User: The target is an RRM domain-containing protein from Cryptosporidium: MSNNSRILYVRQLPYDISSTDLYDIFGRHGTIRQIRRGVGEDTKGTAFVVYDEIEDAKSALKQLSGFQVSGRYLTVLFFNNKSHY

The starting antibody Fv, numbered sequentially along each chain, is: VH: DVQLKQSGPGLVQPSQSLSITCTVSGFSLEDSNIHWVRQSPGKGLEWLGVIFVNGRTHYNAAFISRLTISKDNSKSQVFFKMNSLQANDTGIYYCGRETYSGEIEYWGQGTSVTVSS VL: DIQMTQTTSSLSASLGDRVTISCRASQDIQGEVNWYQQKPDGTVKLLIYYANRLQSGVPSRFSGSGSGTDYSLTISNLEQEDIATYFCQQNRGAHHTFGGGTKLEIK

Predicted starting complex, target first:
């Protein structure tokens, strides 16, 4: 594992996904401090999911990357500075 | 520099298996999903499947019964195996790196596969 | 599955021309389209992602546009090295699909 973070970057979300759906999906893995959903043209279909604990973020990444939602396969990655270039 | 280098046989007999190894450098398989795509004269470019950072796989439904994608993160290798090849499986097989936006940013050089009939 | 259609299978143009290659999706893909260049030797390179974002290292004479179901790749000031086949690809659906390709030749 190259990086661990309590912040996950999520892509390939259905554009009409609700905040309730996101909390239902990601909340199973631990206490969520914050979810920030992309709402602009260049950020829709993405979200940042912030957990209280790194181990919960690790569990969510392990279980949810490649998970299918409304015909799309989610990509779940740890957020880090190198990944944003 | 990011590279994906492919190995594997160029000629395969009917009903045999195809195995291709994609060896990556310049990035970690823990940080990128890897896709497989083939190009054939009859069907053009055809997505075959993806292996996610966590090892989960999804396959094109037409190939799910005979395709296996796996990886070894410590060796920086992704393994492609397809069973029961027939003549219409002839083509060029590519591995490719997905980054953040779902695009295939970097492609392997391709493995030319001929299935004689 | 979302189908991608490139109705022009081959195209001839002169050096210095502006060329536009079209791609149509079978349903709204909200800009989730990428463009690839395949050289005659089989090497493939990403040119444009998310409809209009230029990939690093790609000359600025390449640009992308479109929305909804209709997308385009434009090559301005055509050069000899642009001889290639150009493919669009959608990554909105679970099964990524490609257009049939447009082969570009220089007169």
């Amino acid at each position: 594992m190259s990086n661990n973070s309590r912040i996950l970057y999520v892509r390939q979300l259905p554009y009409d996904i609700s905040s309730t759906d996101l909390y239902d999906i990601f909340g199973r893995h631990g206490t969520i401090r914050q979810i920030r959903r992309g709402v602009g043209e260049d950020t829709k279909g993405t979200a940042f999911v912030v957990y209280d604990e790194i181990e919960d973020a690790k569990s969510a990444l392990k279980q949810l990357s490649g998970f299918q939602v409304s015909g799309r396969y989610l990509t779940v990655l740890f957020f880090n500075n190198k990944s944003h270039y | 520099d990011v590279q994906l280098k492919q190995s594997g046989p160029g000629l395969v007999q009917p009903s045999q298996s195809l195995s291709i190894t994609c060896t990556v450098s310049g990035f970690s398989l823990e940080d990128s999903n890897i896709h497989w795509v083939r190009q054939s004269p009859g069907k053009g470019l055809e997505w075959l499947g993806v292996i996610f950072v966590n090892g989960r796989t999804h396959y094109n439904a037409a190939f799910i019964s005979r395709l296996t994608i796996s990886k070894d993160n410590s060796k920086s290798q992704v393994f492609f195996k397809m069973n029961s090849l027939q003549a219409n499986d002839t083509g060029i097989y590519y591995c490719g790196r997905e980054t953040y936006s779902g695009e295939i940013e970097y492609w392997g050089q391709g493995t030319s596969v001929t299935v004689s009939s | 599955d979302i189908q991608m259609t490139q109705t022009t299978s081959s195209l001839s143009a002169s050096l210095g021309d502006r060329v536009t290659i079209s791609c149509r999706a079978s349903q709204d893909i909200q800009g989730e389209v990428n463009w690839y260049q395949q050289k005659p030797d089989g090497t493939v390179k990403l040119l444009i992602y998310y409809a209009n974002r230029l990939q690093s290292g790609v000359p600025s004479r390449f640009s992308g546009s479109g929305s909804g179901t209709d997308y385009s790749l434009t090559i301005s000031n055509l050069e000899q090295e642009d001889i290639a086949t150009y493919f669009c690809q959608q990554n909105r659906g679970a099964h990524h699909t490609f257009g049939g390709g447009t082969k570009l030749e220089i007169k």

The structures and binding effects discussed here may be plausible, but all are computed rather than measured.

The first candidate is heavy Y100→L + light Q30→Y. In CDR-H3, Y100 rests against target Y9 and L77, and its backbone hydrogen-bonds to target R11. In CDR-L1, Q30 lies against target Y15. What does the pair do to binding?

Reply: It strengthens predicted binding and becomes the working design. Heavy L100 keeps the Y9 and R11 contacts but loses L77. Light Y30 still meets Y15, perhaps offering that ring a broader surface, though neither replacement can be credited alone.

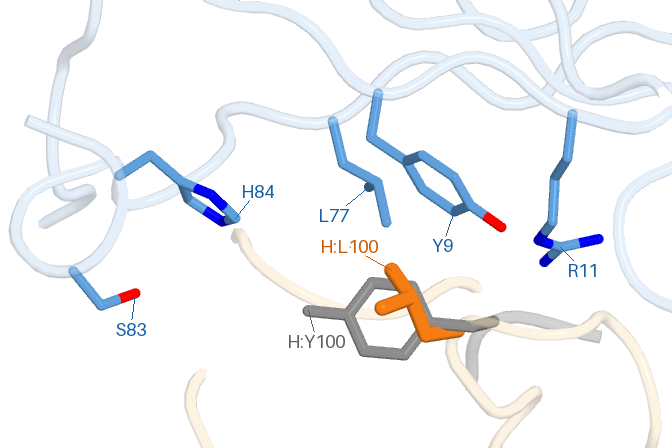
Heavy Y100→L near target Y9, R11 and L77, with the old side chain gray, the new one orange and target residues blue. Dashes in these pictures mark polar contacts in a single prediction; a bond that most other predictions lack is treated as absent in the text.

User: Light R92, in CDR-L3, touches target R72 and hydrogen-bonds to it through the backbone. Will the target be bound less tightly after light R92→Y?

Reply: No, more tightly, the prediction says, so Y92 joins the working design. It keeps both R72 contacts and adds packing against target Y15, although heavy H58 loses its hydrogen bond to target G66. Removing the repulsion between neighboring arginines while covering Y15 probably explains the gain.

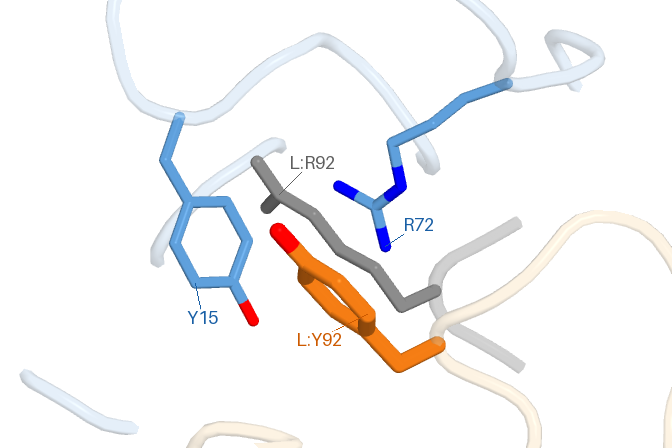
Light R92→Y beside target Y15 and R72.

User: Heavy G102, in CDR-H3, only grazes target R11. True or false: heavy G102→Y would cost the binder some of its binding.

Reply: True, much predicted binding is lost. Y102 reaches target Q12, and heavy E98 and L100 gain contacts, but heavy V53 leaves target L77 and light A94 leaves target Y73. A bulky ring here may disturb the fit elsewhere.

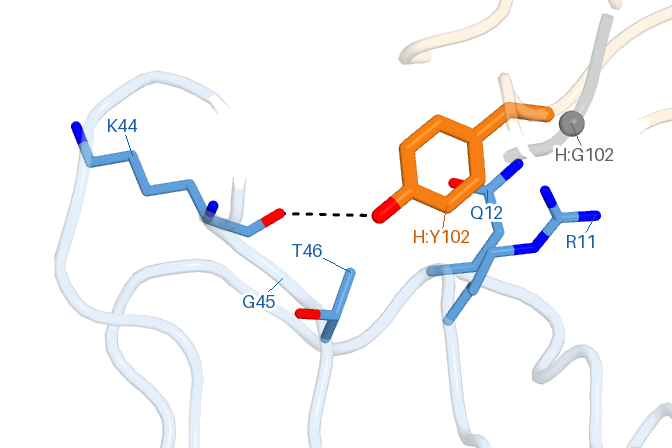
Heavy G102→Y with target R11, Q12 and K44.

User: In the same loop, heavy E98 forms a salt bridge with target R11, which heavy S101 brushes. Choose one label for heavy E98→D + S101→G: beneficial, detrimental or neutral.

Reply: Detrimental, by a large predicted margin. D98 makes no lasting contact, and G101 only skims target Q12 and T75. Heavy D31, V53 and L100 each lose a contact, while light R53 gains a hydrogen bond to target D42. Aspartate may be too short to reach R11, but the glycine could also contribute.

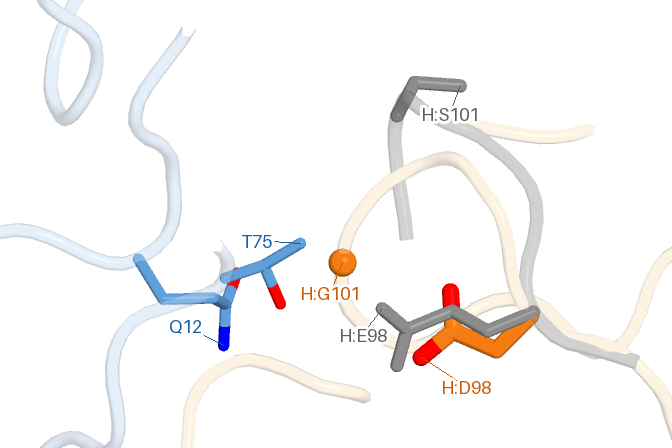
Heavy E98→D + S101→G near target Q12 and T75, with the old binder overlaid on the new pose.

User: Heavy F52, in CDR-H2, lies against target S65 and G66, while heavy L100 contacts target Y9 and R11. What does heavy F52→L + L100→D do to binding?

Reply: It greatly weakens predicted binding, and the antibody cannot be placed reliably enough to read new contacts. Losing a flat ring and putting a charge against Y9 could both be costly.

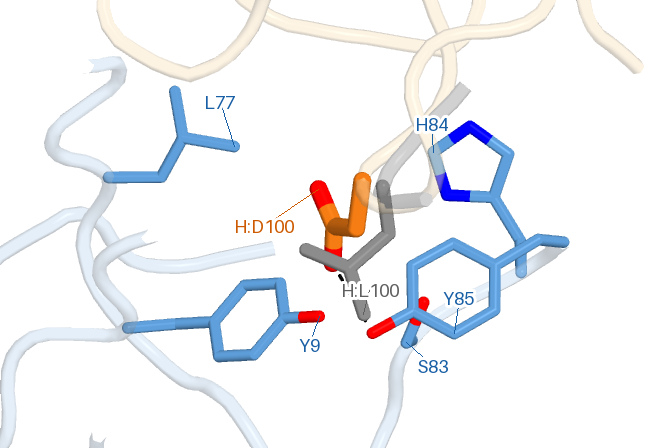
Heavy L100→D with target Y9, L77 and H84.

User: Will the target be bound less tightly after heavy F52→L + light Y30→M? The old rings cover target S65 and G66, and target Y15, respectively.

Reply: Yes, less tightly in the model. L52 retains S65 but loses G66, and M30 still touches Y15. Heavy N33 loses its hydrogen bond to target T75, though heavy L100 and light Y92 add contacts. Aliphatic side chains may fit these surfaces less well than rings, but the two effects cannot be separated.

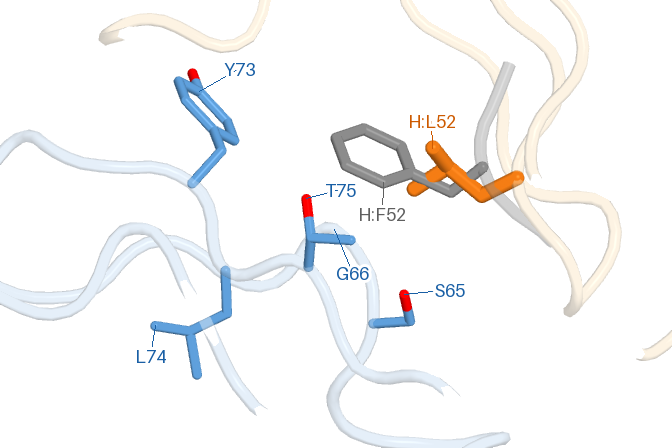
Heavy F52→L with target S65, G66 and Y73.

User: Light A94, in CDR-L3, sits against target Y73, and heavy G102 is at the edge of target R11. True or false: heavy G102→L + light A94→R would cost some binding.

Reply: True, the predicted loss is large, and no dependable arrangement emerges. Both replacements enlarge small residues, so crowding is plausible. That would agree with tyrosine at heavy 102, though the arginine may share the blame.

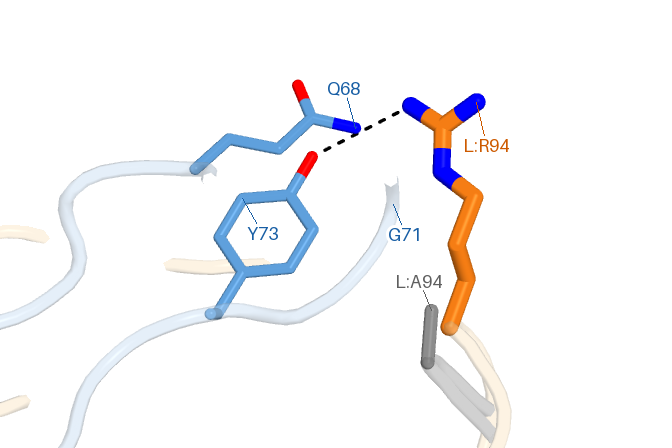
Light A94→R with target Q68, G71 and Y73.

User: Heavy N33, in CDR-H1, hydrogen-bonds to target T75, and heavy S101 lightly touches target R11. Is heavy N33→D + S101→D beneficial, detrimental or neutral?

Reply: Strongly detrimental, as computed. D33 keeps the T75 bond and D101 still only grazes R11, so the contacts do not explain the drop. Adding acids near an arginine is no guarantee of a salt bridge.

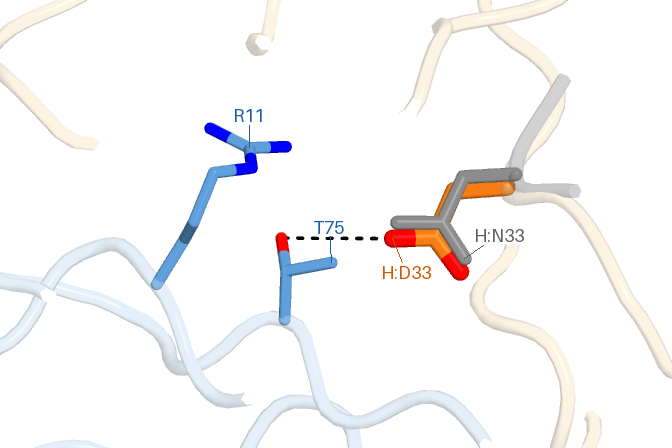
Heavy N33→D with target R11 and T75.

User: In CDR-H2, heavy F52 covers target S65 and G66, and heavy H58 leans on target Y73. What does heavy F52→Q + H58→A do to binding?

Reply: It sharply weakens predicted binding, leaving the antibody's position uncertain. Removing both rings probably strips away too much packing surface, with each one's share unknown.

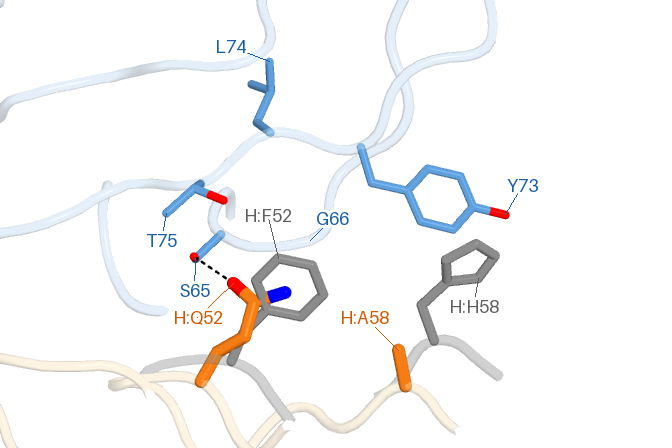
Heavy F52→Q + H58→A with target S65, G66 and Y73.

User: Heavy E98 pairs with target R11, and light A94 touches target Y73. Will the target be bound less tightly after heavy E98→D + light A94→I?

Reply: Yes, far less tightly by prediction, with no trustworthy complex to inspect. The shorter acid may miss R11, and the branched isoleucine may crowd Y73.

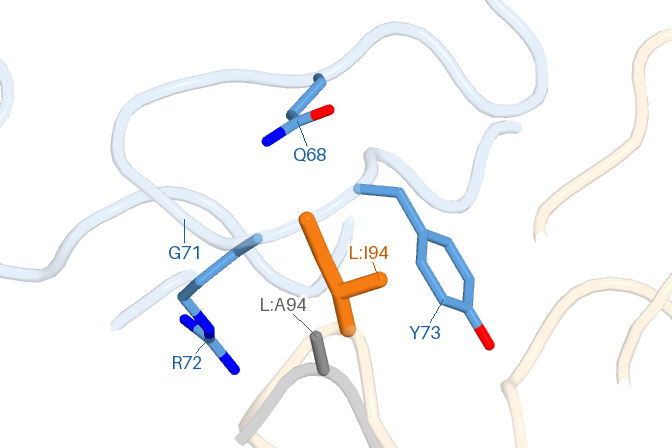
Light A94→I with target G71, R72 and Y73.

User: Heavy N54, in CDR-H2, nestles against target K62 and S65 and hydrogen-bonds to their backbones. True or false: heavy N54→S would cost some binding.

Reply: False; predicted binding is retained, and the working design keeps N54. Serine still touches and hydrogen-bonds to both residues, although heavy R56 loses its bond to target S65. A smaller polar side chain seems sufficient here.

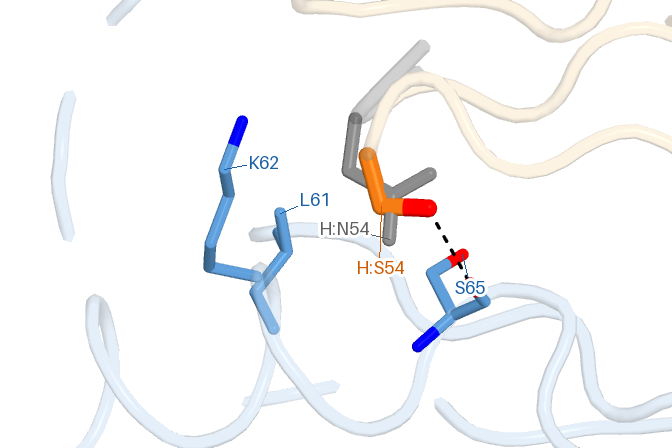
Heavy N54→S with target L61, K62 and S65.

User: Which label suits heavy E98→G, which replaces the salt-bridge partner of target R11: beneficial, detrimental or neutral?

Reply: Detrimental, with a large predicted loss and no reliable placement. This single replacement shows that E98 matters in the model. Together with the aspartate candidates, it suggests that both charge and reach count, although glycine may also loosen the loop.

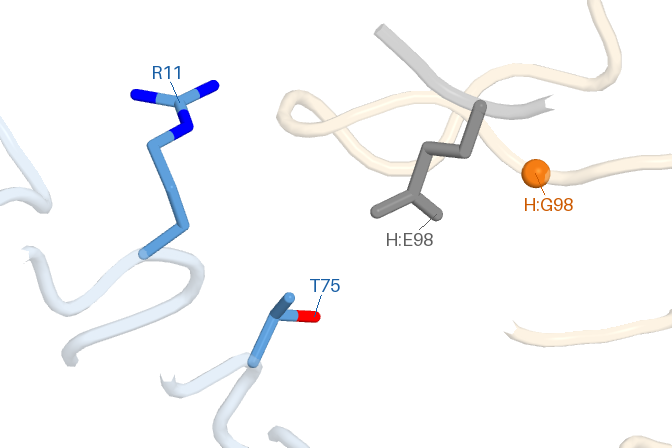
Heavy E98→G with target R11 and T75.

User: Heavy S101 makes only marginal contact with target R11. What does heavy S101→P do to binding?

Reply: It weakens modelled binding greatly. P101 still skims R11, but heavy L100 loses its backbone bond to that arginine and heavy D31 loses its bond to target N3. Heavy H58 does regain its bond to target G66. Since the glycine and aspartate candidates also fare badly, serine may support a particular loop shape.

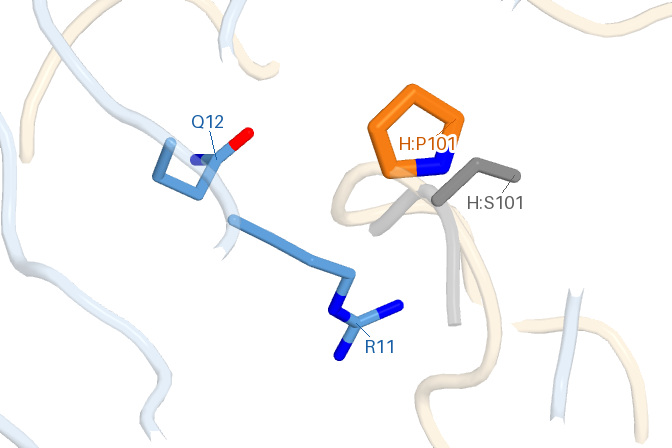
Heavy S101→P near target R11 and Q12, with the old binder overlaid on the new pose.

User: Heavy E98 bridges to target R11, while heavy L100 touches target Y9 and bonds to R11 through its backbone. Will the target be bound less tightly after heavy E98→D + L100→G?

Reply: Yes, the prediction is plainly weaker. D98 has no stable partner, and G100 keeps the backbone bond but loses Y9. Heavy D31 and V53 also lose contacts. New hydrogen bonds from heavy S101 to R11 and from light R53 to target D42 apparently cannot make up for the missing salt bridge and packing.

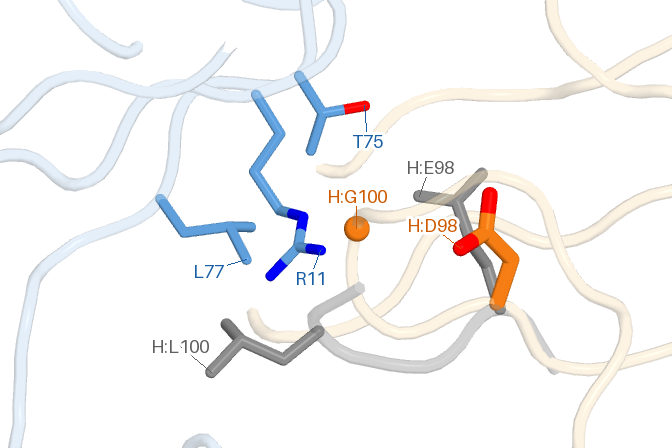
Heavy E98→D + L100→G near target R11, T75 and L77, with the old binder overlaid on the new pose.

User: True or false: heavy F52→D, replacing the ring that lies over target S65 and G66, would cost some binding.

Reply: True, predicted binding falls steeply, and the complex is too uncertain to describe. This isolates the position. Alongside the leucine and glutamine candidates, it suggests that this stretch of target prefers a broad, nonpolar face.

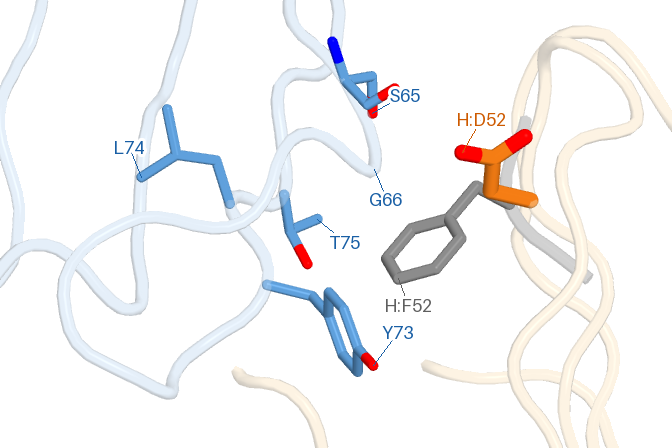
Heavy F52→D with target S65, G66 and Y73.

User: Heavy L100 rests on target Y9, with its backbone bonded to target R11. Choose one label for heavy L100→V: beneficial, detrimental or neutral.

Reply: Neutral in the prediction, so L100 stays. Valine preserves both contacts, although heavy D31 loses its bond to target N3. A modest hydrophobic side chain appears to be enough against Y9.

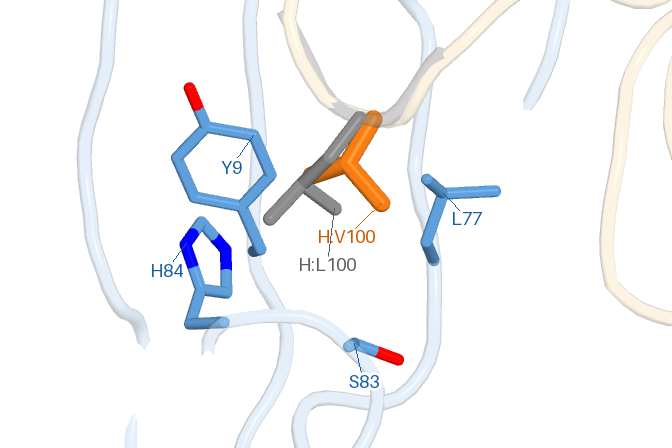
Heavy L100→V with target Y9, L77 and H84.

User: Heavy D31, in CDR-H1, hydrogen-bonds to target N3. What does heavy D31→T do to binding?

Reply: Nothing notable; predicted binding holds steady, and D31 stays. Threonine touches N3 without the hydrogen bond, suggesting that this bond near the target's terminus contributes little.

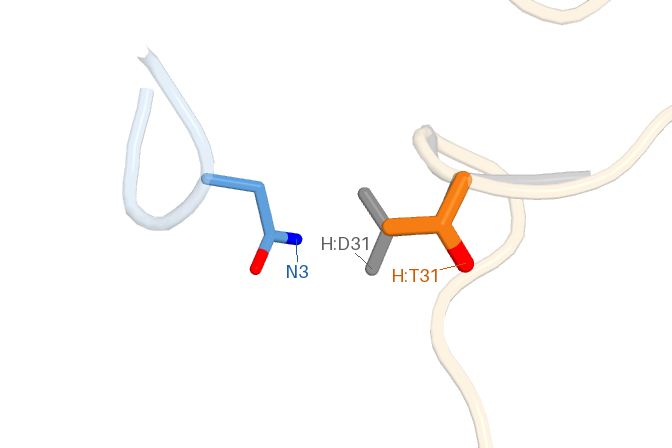
Heavy D31→T beside target N3.

User: Which design comes out best, and what does this target want from a binder?

Reply: The best carries heavy Y100→L + light Q30→Y + light R92→Y. Its predicted binding is far better than the start's, with moderate confidence in the interface. Its sequence is: VH: DVQLKQSGPGLVQPSQSLSITCTVSGFSLEDSNIHWVRQSPGKGLEWLGVIFVNGRTHYNAAFISRLTISKDNSKSQVFFKMNSLQANDTGIYYCGRETLSGEIEYWGQGTSVTVSS VL: DIQMTQTTSSLSASLGDRVTISCRASQDIYGEVNWYQQKPDGTVKLLIYYANRLQSGVPSRFSGSGSGTDYSLTISNLEQEDIATYFCQQNYGAHHTFGGGTKLEIK

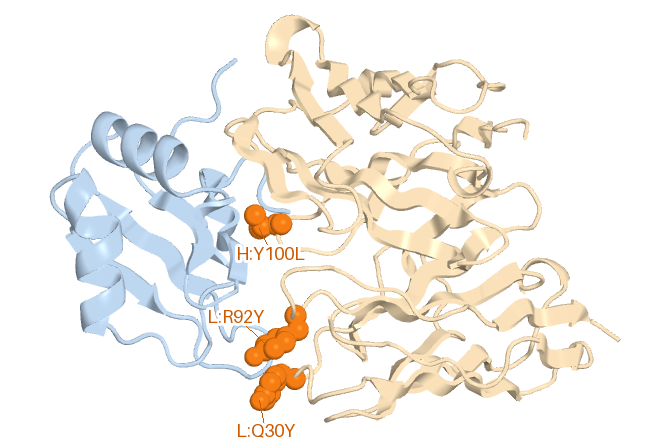
The whole final complex, with the target pale blue, the binder pale orange and side chains that differ from the start as orange spheres.

The predictions favor a long acidic side chain at heavy 98 to reach target R11, and an aromatic ring at heavy 52 over target S65 and G66. They favor tyrosine at light 92 against target Y15 and R72, an arginine that light E32 already pairs with. Tyrosine at light 30 also suits Y15, though it is never tested alone. At heavy 100, leucine or valine serves against target Y9 while the backbone holds R11.

Heavy 54 accepts asparagine or serine, and heavy 31 accepts aspartate or threonine. Heavy N33 at target T75, and heavy H58 and light A94 at target Y73, look worth keeping, but that evidence comes only from paired replacements.

The predictions argue against a positive charge at light 92, shortening heavy E98, and removing the ring of heavy F52. They also disfavor replacing heavy S101 or enlarging heavy G102, which hardly touch the target yet probably help CDR-H3 fit against it.